I'm working through a nanobody (VHH) aimed at quinol monooxygenase YgiN from Thermoactinomycetaceae. The complexes are modelled, and every change in binding below is a computer prediction made from those models, not a lab measurement. Residues are numbered sequentially along each chain.

Target: MNTHFGMYVKFTSHKGKRDLLVKELLTAAKNLQSIEGCLLYIINSSSSDENTVWVTEVWESPEAHKASLLLEESKAAIERAKNLIISVESIELSTIGGKGL

Starting binder: QVQLQESGGGLVQAGGSLRLSCAASGRDFRIEFMAWFRQTPGKEREFVAAIYWSDGSTLYADSVKGRLTISRGNAKNTVSLQMNVLKPDDTAVYYCAAIVERGGRLRLYWGQGTQVTVSS

Folding the sequences together gives this model.
């Protein structure tokens, strides 16, 4: 059974900037629809922390994820978002399967 | 289907130089960027360098900055990696990679890899 590269990514936004960060992440998700190596990209607002956004990601491989960050569109999105974000933390996972995949 | 073919690997003494090449072939495709990755046994592939087709700009991993130079080759859809002042730590299989657009979709392609061995 093939496993995939999974990530839980926690974005902490500056106060009052979470909605703008969500907008940028949704734009990135839309652009990823044309990227064959991206299997899942789900943006979640934290119910308990007004400055936190969690992203659930699944990629074909760590290399597919890394190569996607090199795209011009990805670089541009990162530049637009960097002033909205205090920190980014991630947990790498071996995704085994499930509904939605 | 797009295919990537590397060449130019081999054995070289520390301090020496080597030039790798990669050619992309296929039908009805456009390159977004080409890149080099490298891999030692038991480790994940690590990024080395990339060159963007839109404006020719380049990006390098910190570990190779100043010693390795990526450039577009003379032939269409080719990239080269000039490797200078090689160290034993540069020993790895070097893989060509490309993000390629076809029919509105982007896909990552890999070459088979070429071995670079740097002896002390």
């Amino acid at each position: 059974m093939n496993t995939h590269f999974g990530m839980y990514v926690k974005f902490t936004s500056h106060k009052g900037k979470r909605d703008l960060l969500v907008k940028e992440l949704l734009t990135a998700a839309k652009n990823l629809q044309s990227i064959e190596g991206c299997l899942l990209y789900i943006i979640n607002s934290s119910s308990s922390d007004e400055n936190t956004v969690w992203v659930t990601e699944v990629w074909e491989s760590p290399e597919a994820h890394k190569a996607s960050l090199l795209l011009e569109e990805s670089k541009a999105a990162i530049e637009r978002a960097k002033n909205l974000i205090i920190s980014v933390e991630s947990i790498e996972l071996s995704t085994i399967g499930g509904k939605g995949l | 289907q797009v295919q990537l073919q590397e060449s130019g690997g081999g054995l070289v003494q520390a301090g020496g130089s080597l030039r790798l090449s990669c050619a992309a072939s296929g039908r009805d495709f456009r390159i977004e960027f080409m890149a080099w990755f490298r891999q030692t046994p038991g480790k994940e592939r690590e990024f080395v360098a990339a060159i963007y087709w839109s404006d020719g700009s380049t990006l390098y991993a910190d570990s190779v900055k100043g010693r390795l130079t990526i450039s577009r080759g003379n032939a269409k859809n080719t990239v080269s990696l000039q490797m200078n002042v090689l160290k034993p730590d540069d020993t790895a299989v070097y893989y060509c990679a490309a993000i390629v657009e076809r029919g509105g979709r982007l896909r990552l392609y890999w070459g088979q890899g070429t071995q670079v061995t740097v002896s002390s």

The starting design sits on a target surface that mixes greasy and acidic residues. In CDR1, the binder's Phe33 lies against the target's Ala67, Leu70 and Leu71. In CDR2, Tyr52 hydrogen-bonds to the backbone of Leu70 and also touches Glu72 and Lys75, while Ser54 hydrogen-bonds to Glu72. The binder's Asp55 is near that same glutamate, negative beside negative.

CDR3 covers the rest. Ile99 meets the target's Ala67 and Leu71, Leu106 pairs backbone to backbone with Ser34 and Glu36, Arg107 forms a salt bridge with Glu36, and Leu108 rests on Ala64 and Ala67. From the framework, Phe47 reaches Leu70, and Arg45 and Trp110 lie against Glu63.

### Variant 1: S54R/I99Y

This variant changes CDR2 and CDR3 together, and predicted binding is much stronger than for the starting design. Ser54 had a hydrogen bond to the target's Glu72; Arg54 replaces it with a salt bridge. Ile99 touched Ala67 and Leu71, and Tyr99 keeps both while adding Ile35 and Ser68. A positive charge facing a glutamate and a larger aromatic on a greasy patch both plausibly help, but the pair was tested together, so neither mutation can claim the gain. Both are carried forward, and this variant becomes the reference.

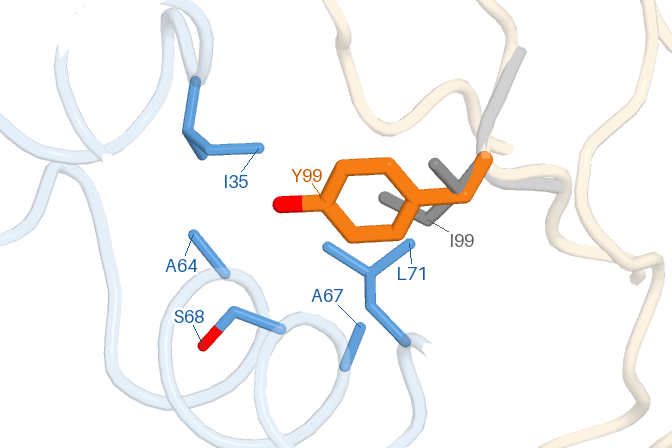
Close-up of I99Y, with the old side chain in gray, the new one in orange and the target's Ile35, Ala64, Ala67, Ser68 and Leu71 in blue. Throughout, dashed lines are the polar contacts of just the one model drawn; the text follows the consensus of the predictions, so the two can differ.

### Variant 2: R54Y/Y99W/R105H

With three mutations at once, this variant is predicted to bind far more weakly than the reference. The model no longer settles on a trustworthy placement, so there are no new contacts to interpret. What is at stake is clear from the reference: Arg54's salt bridge with the target's Glu72, Tyr99's contacts with Ile35, Ala67, Ser68 and Leu71, and Arg105's contact with Glu36. Losing positive charge next to glutamates may contribute, but the result can't be pinned on any one mutation. The reference stays.

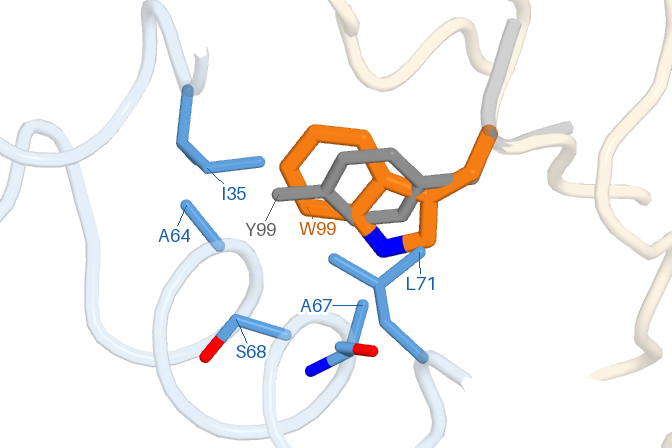
Close-up of Y99W, with the target's Ile35, Ala64, Ala67, Ser68 and Leu71.

### Variant 3: G103R

This single CDR3 mutation leaves predicted affinity about where it was. Gly103 has no steady contact with the target, and neither does Arg103. The target has plenty of acidic residues, but a new positive charge presumably adds little when it doesn't settle against one of them. The reference is unchanged.

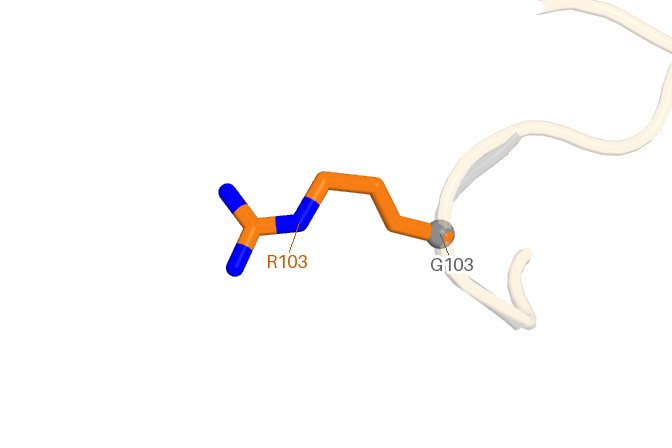
Close-up of G103R, where no target residue is close enough to be drawn.

### Variant 4: Y52S/R105S

Here one mutation falls in CDR2 and the other in CDR3, and the modelled interaction gets weaker. Tyr52 in the reference hydrogen-bonds to the backbone of the target's Leu70 and to Lys75, and lies against Leu70 and Glu72. Ser52 only grazes Glu72. At the other site, Ser105 still touches Glu36, as Arg105 did. The small serine at 52 probably can't span what the tyrosine covered, though losing the charge at 105 could matter too. The reference stays.

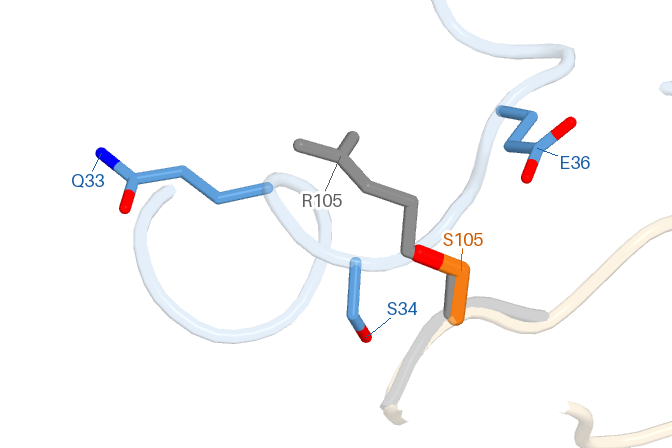
Close-up of R105S, with the target's Gln33, Ser34 and Glu36.

### Variant 5: Y52V/R54N

This variant, with two CDR2 mutations, underperforms the reference in silico. Val52 is greasy but short and has no side-chain hydrogen-bonding group; it loses the tyrosine's contacts with the target's Leu70 and Lys75 and keeps only a light touch on Glu72. Asn54 is polar but uncharged, and the salt bridge with Glu72 disappears without a steady replacement. Either loss could explain the drop, and this pair doesn't separate them. Neither mutation is kept.

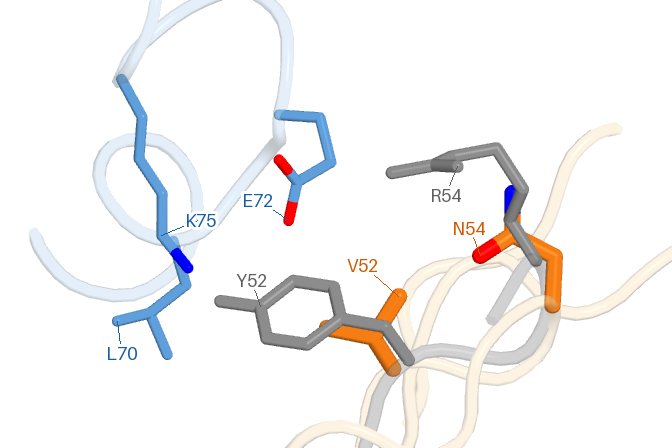
Close-up of Y52V/R54N, with the target's Leu70, Glu72 and Lys75.

### Variant 6: T58A

Trimming this CDR2 threonine to alanine makes essentially no difference to predicted binding. Thr58 has no steady contact with the target in the reference, and Ala58 has none either. With nothing at the interface to lose, a flat result is unsurprising. The reference carries on with Thr58.

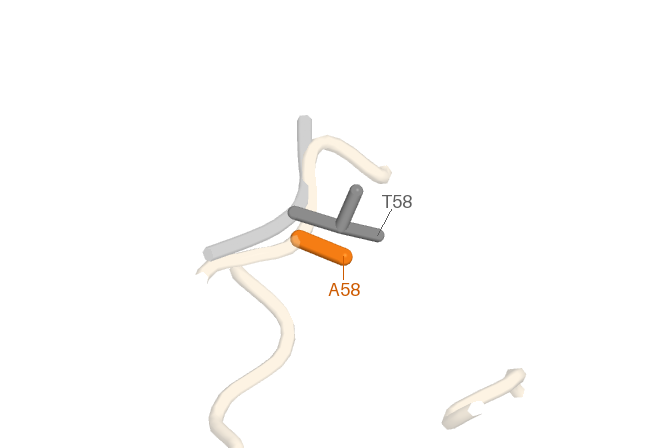
Close-up of T58A, where no target residue is close enough to be drawn.

### Variant 7: V100A

This variant shortens a side chain right next to Tyr99, and its predicted affinity is level with the reference. Despite that neighbour, Val100 makes no steady contact with the target, and Ala100 doesn't either. Sitting beside an interface residue in sequence evidently doesn't make a side chain part of the interface. The reference keeps Val100.

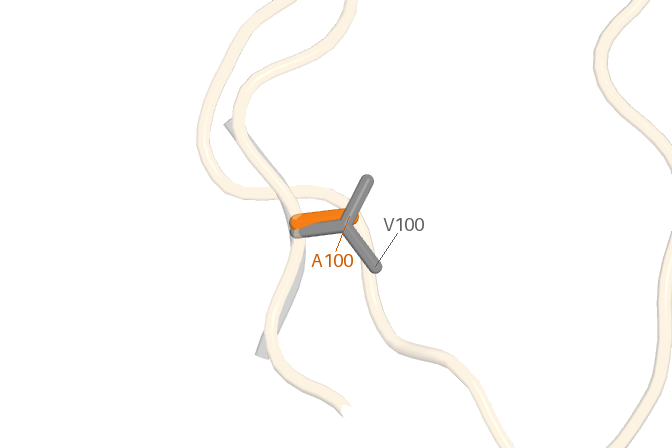
Close-up of V100A, where no target residue is close enough to be drawn.

### Variant 8: R107A

Removing this CDR3 arginine's charge leaves the modelled interaction about as strong as before. That is less obvious, because Arg107 forms salt bridges with the target's Glu36 and Glu60 in the reference. Ala107 can form neither, though it still rests against Glu36. The contacts alone don't explain why losing two salt bridges costs so little; perhaps these ones contribute little on balance. The reference retains Arg107.

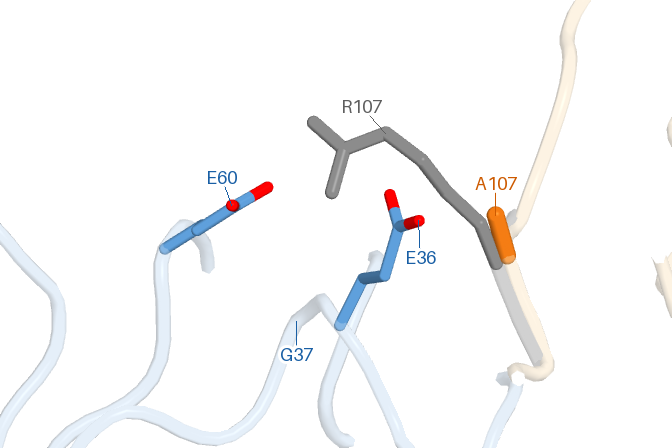
Close-up of R107A, with the target's Glu36, Gly37 and Glu60.

### Variant 9: Y99L

This variant tests position 99 by itself, and it is predicted to bind far more weakly than the reference. Tyr99 lies against the target's Ile35, Ala67, Ser68 and Leu71; Leu99 holds on to Leu71 alone. Leucine is greasy enough for the patch, but it is smaller than tyrosine and has no aromatic ring, so lost coverage is a reasonable explanation. Tyr99 stays in the reference.

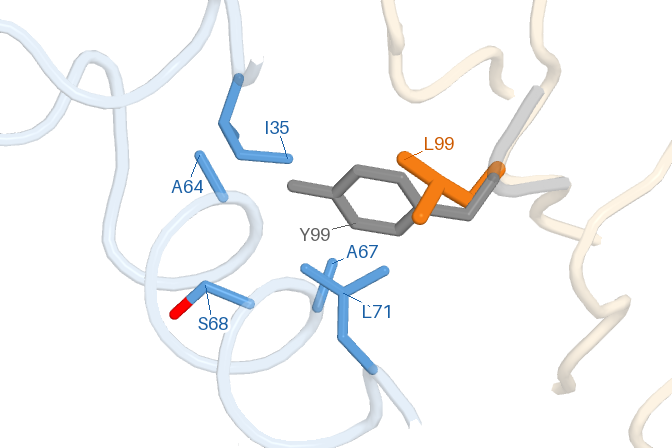
Close-up of Y99L, with the target's Ile35, Ala64, Ala67, Ser68 and Leu71.

### Variant 10: Y52R/Y99V

Both tyrosines are replaced here, and predicted affinity falls a long way. The model gives no reliable placement for the variant, so its contacts can't be read. In the reference, Tyr52 engages the target's Leu70, Glu72 and Lys75, while Tyr99 covers Ile35, Ala67, Ser68 and Leu71. Arg52 would bring a positive charge near Lys75, and Val99 is much smaller than tyrosine; either might hurt, and the test can't say which does. The reference stands.

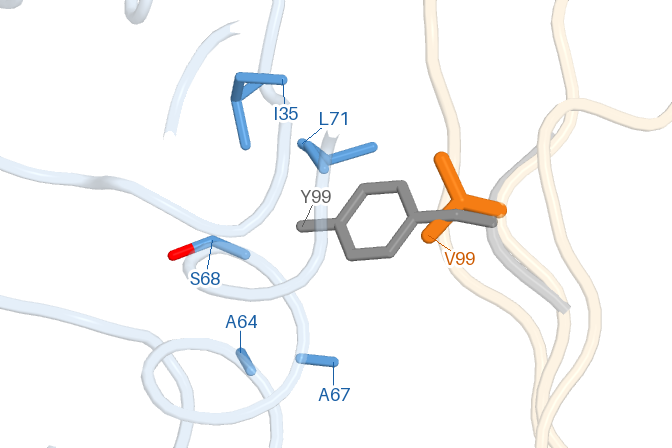
Close-up of Y99V, with the variant laid onto the earlier design's pose beside the target's Ile35, Ala64, Ala67, Ser68 and Leu71.

### Variant 11: S57I/V100A/L106K

This variant combines one CDR2 mutation with two in CDR3, and it outperforms the reference in silico. Ile57 and Ala100 make no steady contact with the target, just like the residues they replace. Lys106 keeps the backbone pairing with the target's Ser34 and Glu36 and still lies against Ile35, as Leu106 did. Elsewhere, the binder's Phe37 and Leu108 now touch Glu63 and Phe47 reaches Lys66, while Tyr99 lets go of Ile35 and Ser68.

V100A was neutral alone in the earlier background, so S57I and L106K are the likelier contributors, but they aren't separated. A positive lysine may suit this acidic surface, although no salt bridge appears. All three mutations join the reference.

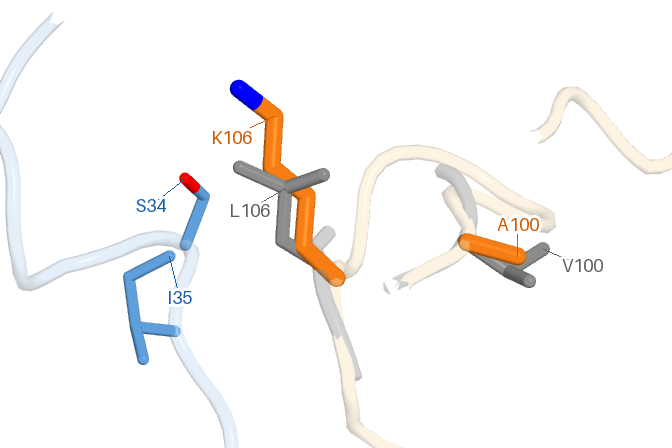
Close-up of L106K and V100A, with the target's Ser34 and Ile35.

### Variant 12: F33G/Y99R/G104A

One CDR1 and two CDR3 mutations go in together, and the modelled interaction gets far weaker. No dependable placement comes out of the model. The reference has Phe33 against the target's Ala67, Leu70 and Leu71, and Tyr99 against Ala67 and Leu71, whereas Gly104 only brushes Ser34. Gly33 has no side chain to offer the greasy patch, and Arg99 puts a charge there, so both are plausible culprits, but the blame can't be divided. The reference is unchanged.

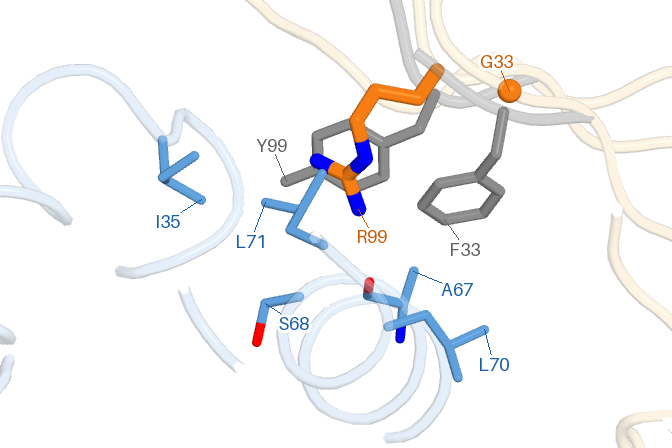
Close-up of Y99R and F33G, with the variant laid onto the earlier design's pose beside the target's Ile35, Ala67, Ser68, Leu70 and Leu71.

### Variant 13: D55K/Y99M

With a charge reversal in CDR2 and a new side chain at position 99, this variant is predicted to bind about as well as the reference. Met99 still lies against the target's Ala67 and Leu71, as Tyr99 does. Lys55 replaces a negative charge near Glu72 with a positive one, but it only skims that residue and forms no salt bridge. Methionine's long, greasy side chain may cover the patch adequately, or one mutation may be masking the other's effect. Neither is carried forward.

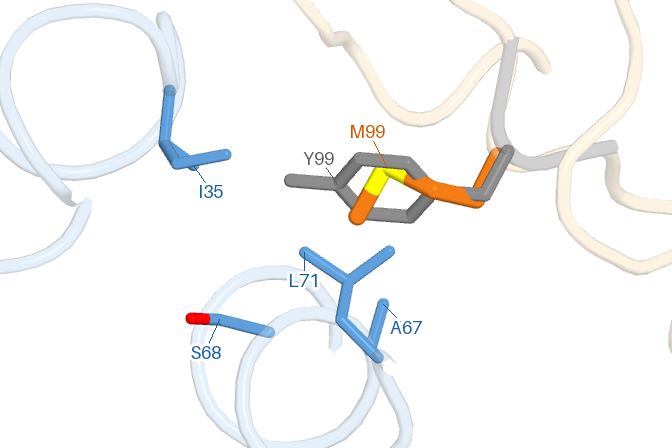
Close-up of Y99M, with the target's Ile35, Ala67, Ser68 and Leu71.

### Variant 14: W53Q

Swapping this CDR2 tryptophan for glutamine makes predicted binding stronger. Neither Trp53 nor Gln53 makes a steady contact with the target, so any benefit must be indirect. The visible change is in CDR1, where the binder's Glu32 now hydrogen-bonds to the backbone of Glu72 and lies against that residue, despite the two like charges. In CDR2, Asp55 is no longer close to Glu72. These shifts may account for the gain, but the contacts don't show how position 53 causes them. Gln53 enters the reference.

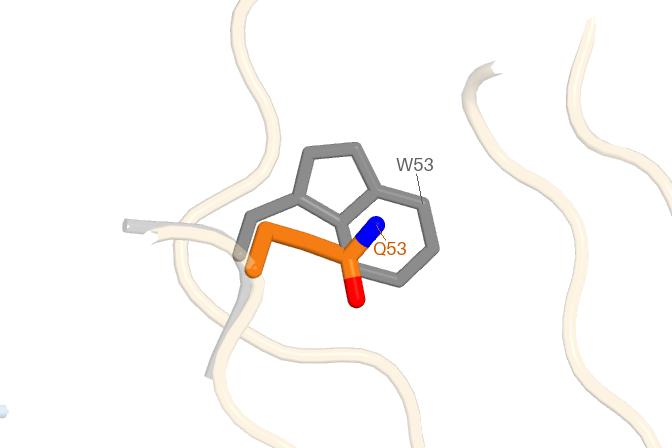
Close-up of W53Q, where no target residue is close enough to be drawn.

### Variant 15: G104D

Adding a negative charge at this CDR3 glycine leaves predicted affinity essentially unchanged. Gly104 grazes the target's Ser34, and Asp104 does no more than that. A side chain that gains no real contact probably has little to contribute, whatever its charge. The reference keeps Gly104.

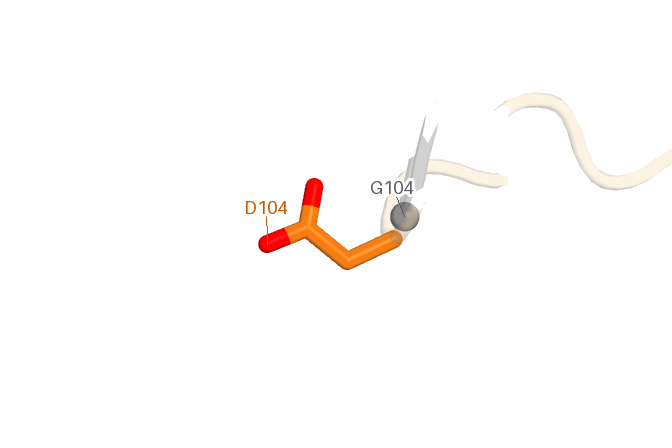
Close-up of G104D, where no target residue is close enough to be drawn.

### Variant 16: Y99F

This mutation removes only the tyrosine's hydroxyl, and the variant is predicted to bind more weakly than the reference. Phe99 still lies against the target's Ala67 and Leu71 and even touches Ile35, so lost contact at this position isn't the explanation. Instead, the binder's Glu32 loses its hydrogen bond to the backbone of Glu72 and its contact with Leu71, while Asp55 moves back near Glu72. The missing polar group may matter, but the contacts don't show how. Tyr99 is retained.

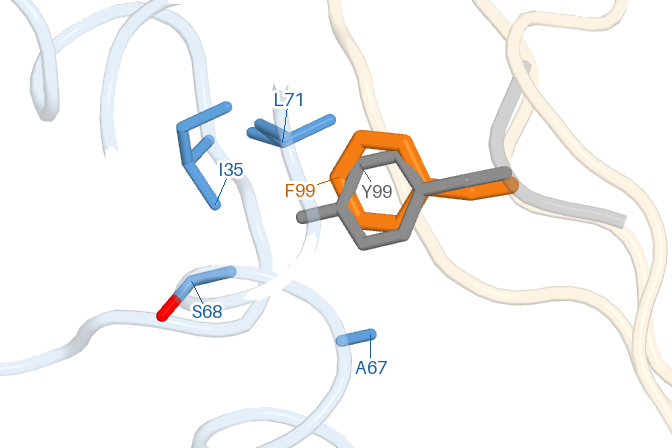
Close-up of Y99F, with the target's Ile35, Ala67, Ser68 and Leu71.

### Where the design ends up

The best design overall is the W53Q variant, which carries S54R, I99Y, S57I, V100A, L106K and W53Q. Its predicted binding is much stronger than the starting design's, and the model is confident in its interface.

Final binder: QVQLQESGGGLVQAGGSLRLSCAASGRDFRIEFMAWFRQTPGKEREFVAAIYQRDGITLYADSVKGRLTISRGNAKNTVSLQMNVLKPDDTAVYYCAAYAERGGRKRLYWGQGTQVTVSS

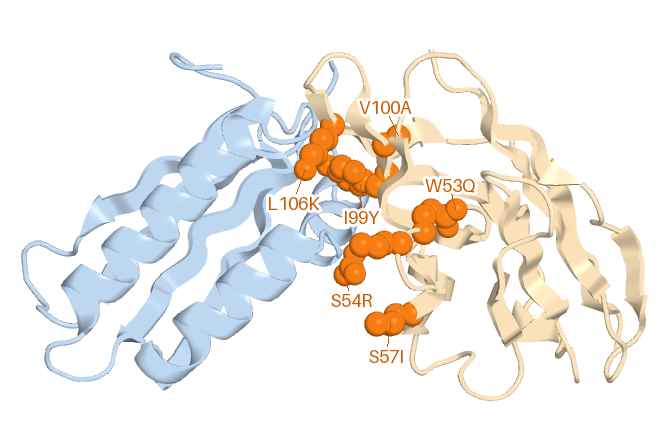
The whole final complex, with the target in pale blue, the binder in pale orange and the side chains that differ from the start as orange spheres.

### What this target wants from a binder

The predictions favor a binder that covers the greasy patch around the target's Ala67, Leu70 and Leu71 and places positive charge beside its glutamates.

Position 99 has the clearest evidence. It wants a large side chain that covers the patch, and tyrosine is the safest choice. Leucine alone is much worse and phenylalanine alone is worse, so greasiness isn't enough. Methionine holds level, but only alongside D55K. Valine, tryptophan and arginine appear only in combinations that fare badly.

Position 52 also favors tyrosine, which can touch Leu70 and hydrogen-bond as well. Serine, valine and arginine all coincide with weaker predictions, always with a second mutation present. Phe33 looks worth keeping for its contact with the patch, though its only test is mixed with other changes.

For charge, arginine at 54 suits Glu72, and every variant that removes it does worse, again in combination. Arginine at 105 is sensible near Glu36, but its own effect is never isolated. Not every salt bridge is precious: Arg107 can become alanine at little predicted cost. Lysine at 106 is compatible with a stronger interface, without proof that it drives the gain.

Avoid shrinking the aromatic residues that cover the patch, and don't expect a charge to help where it finds no partner, as at 103 and 104. Positions 58 and 100 tolerate alanine. Position 53 is the reminder that a residue without direct contacts can still shift the prediction, so it's worth testing such sites one at a time.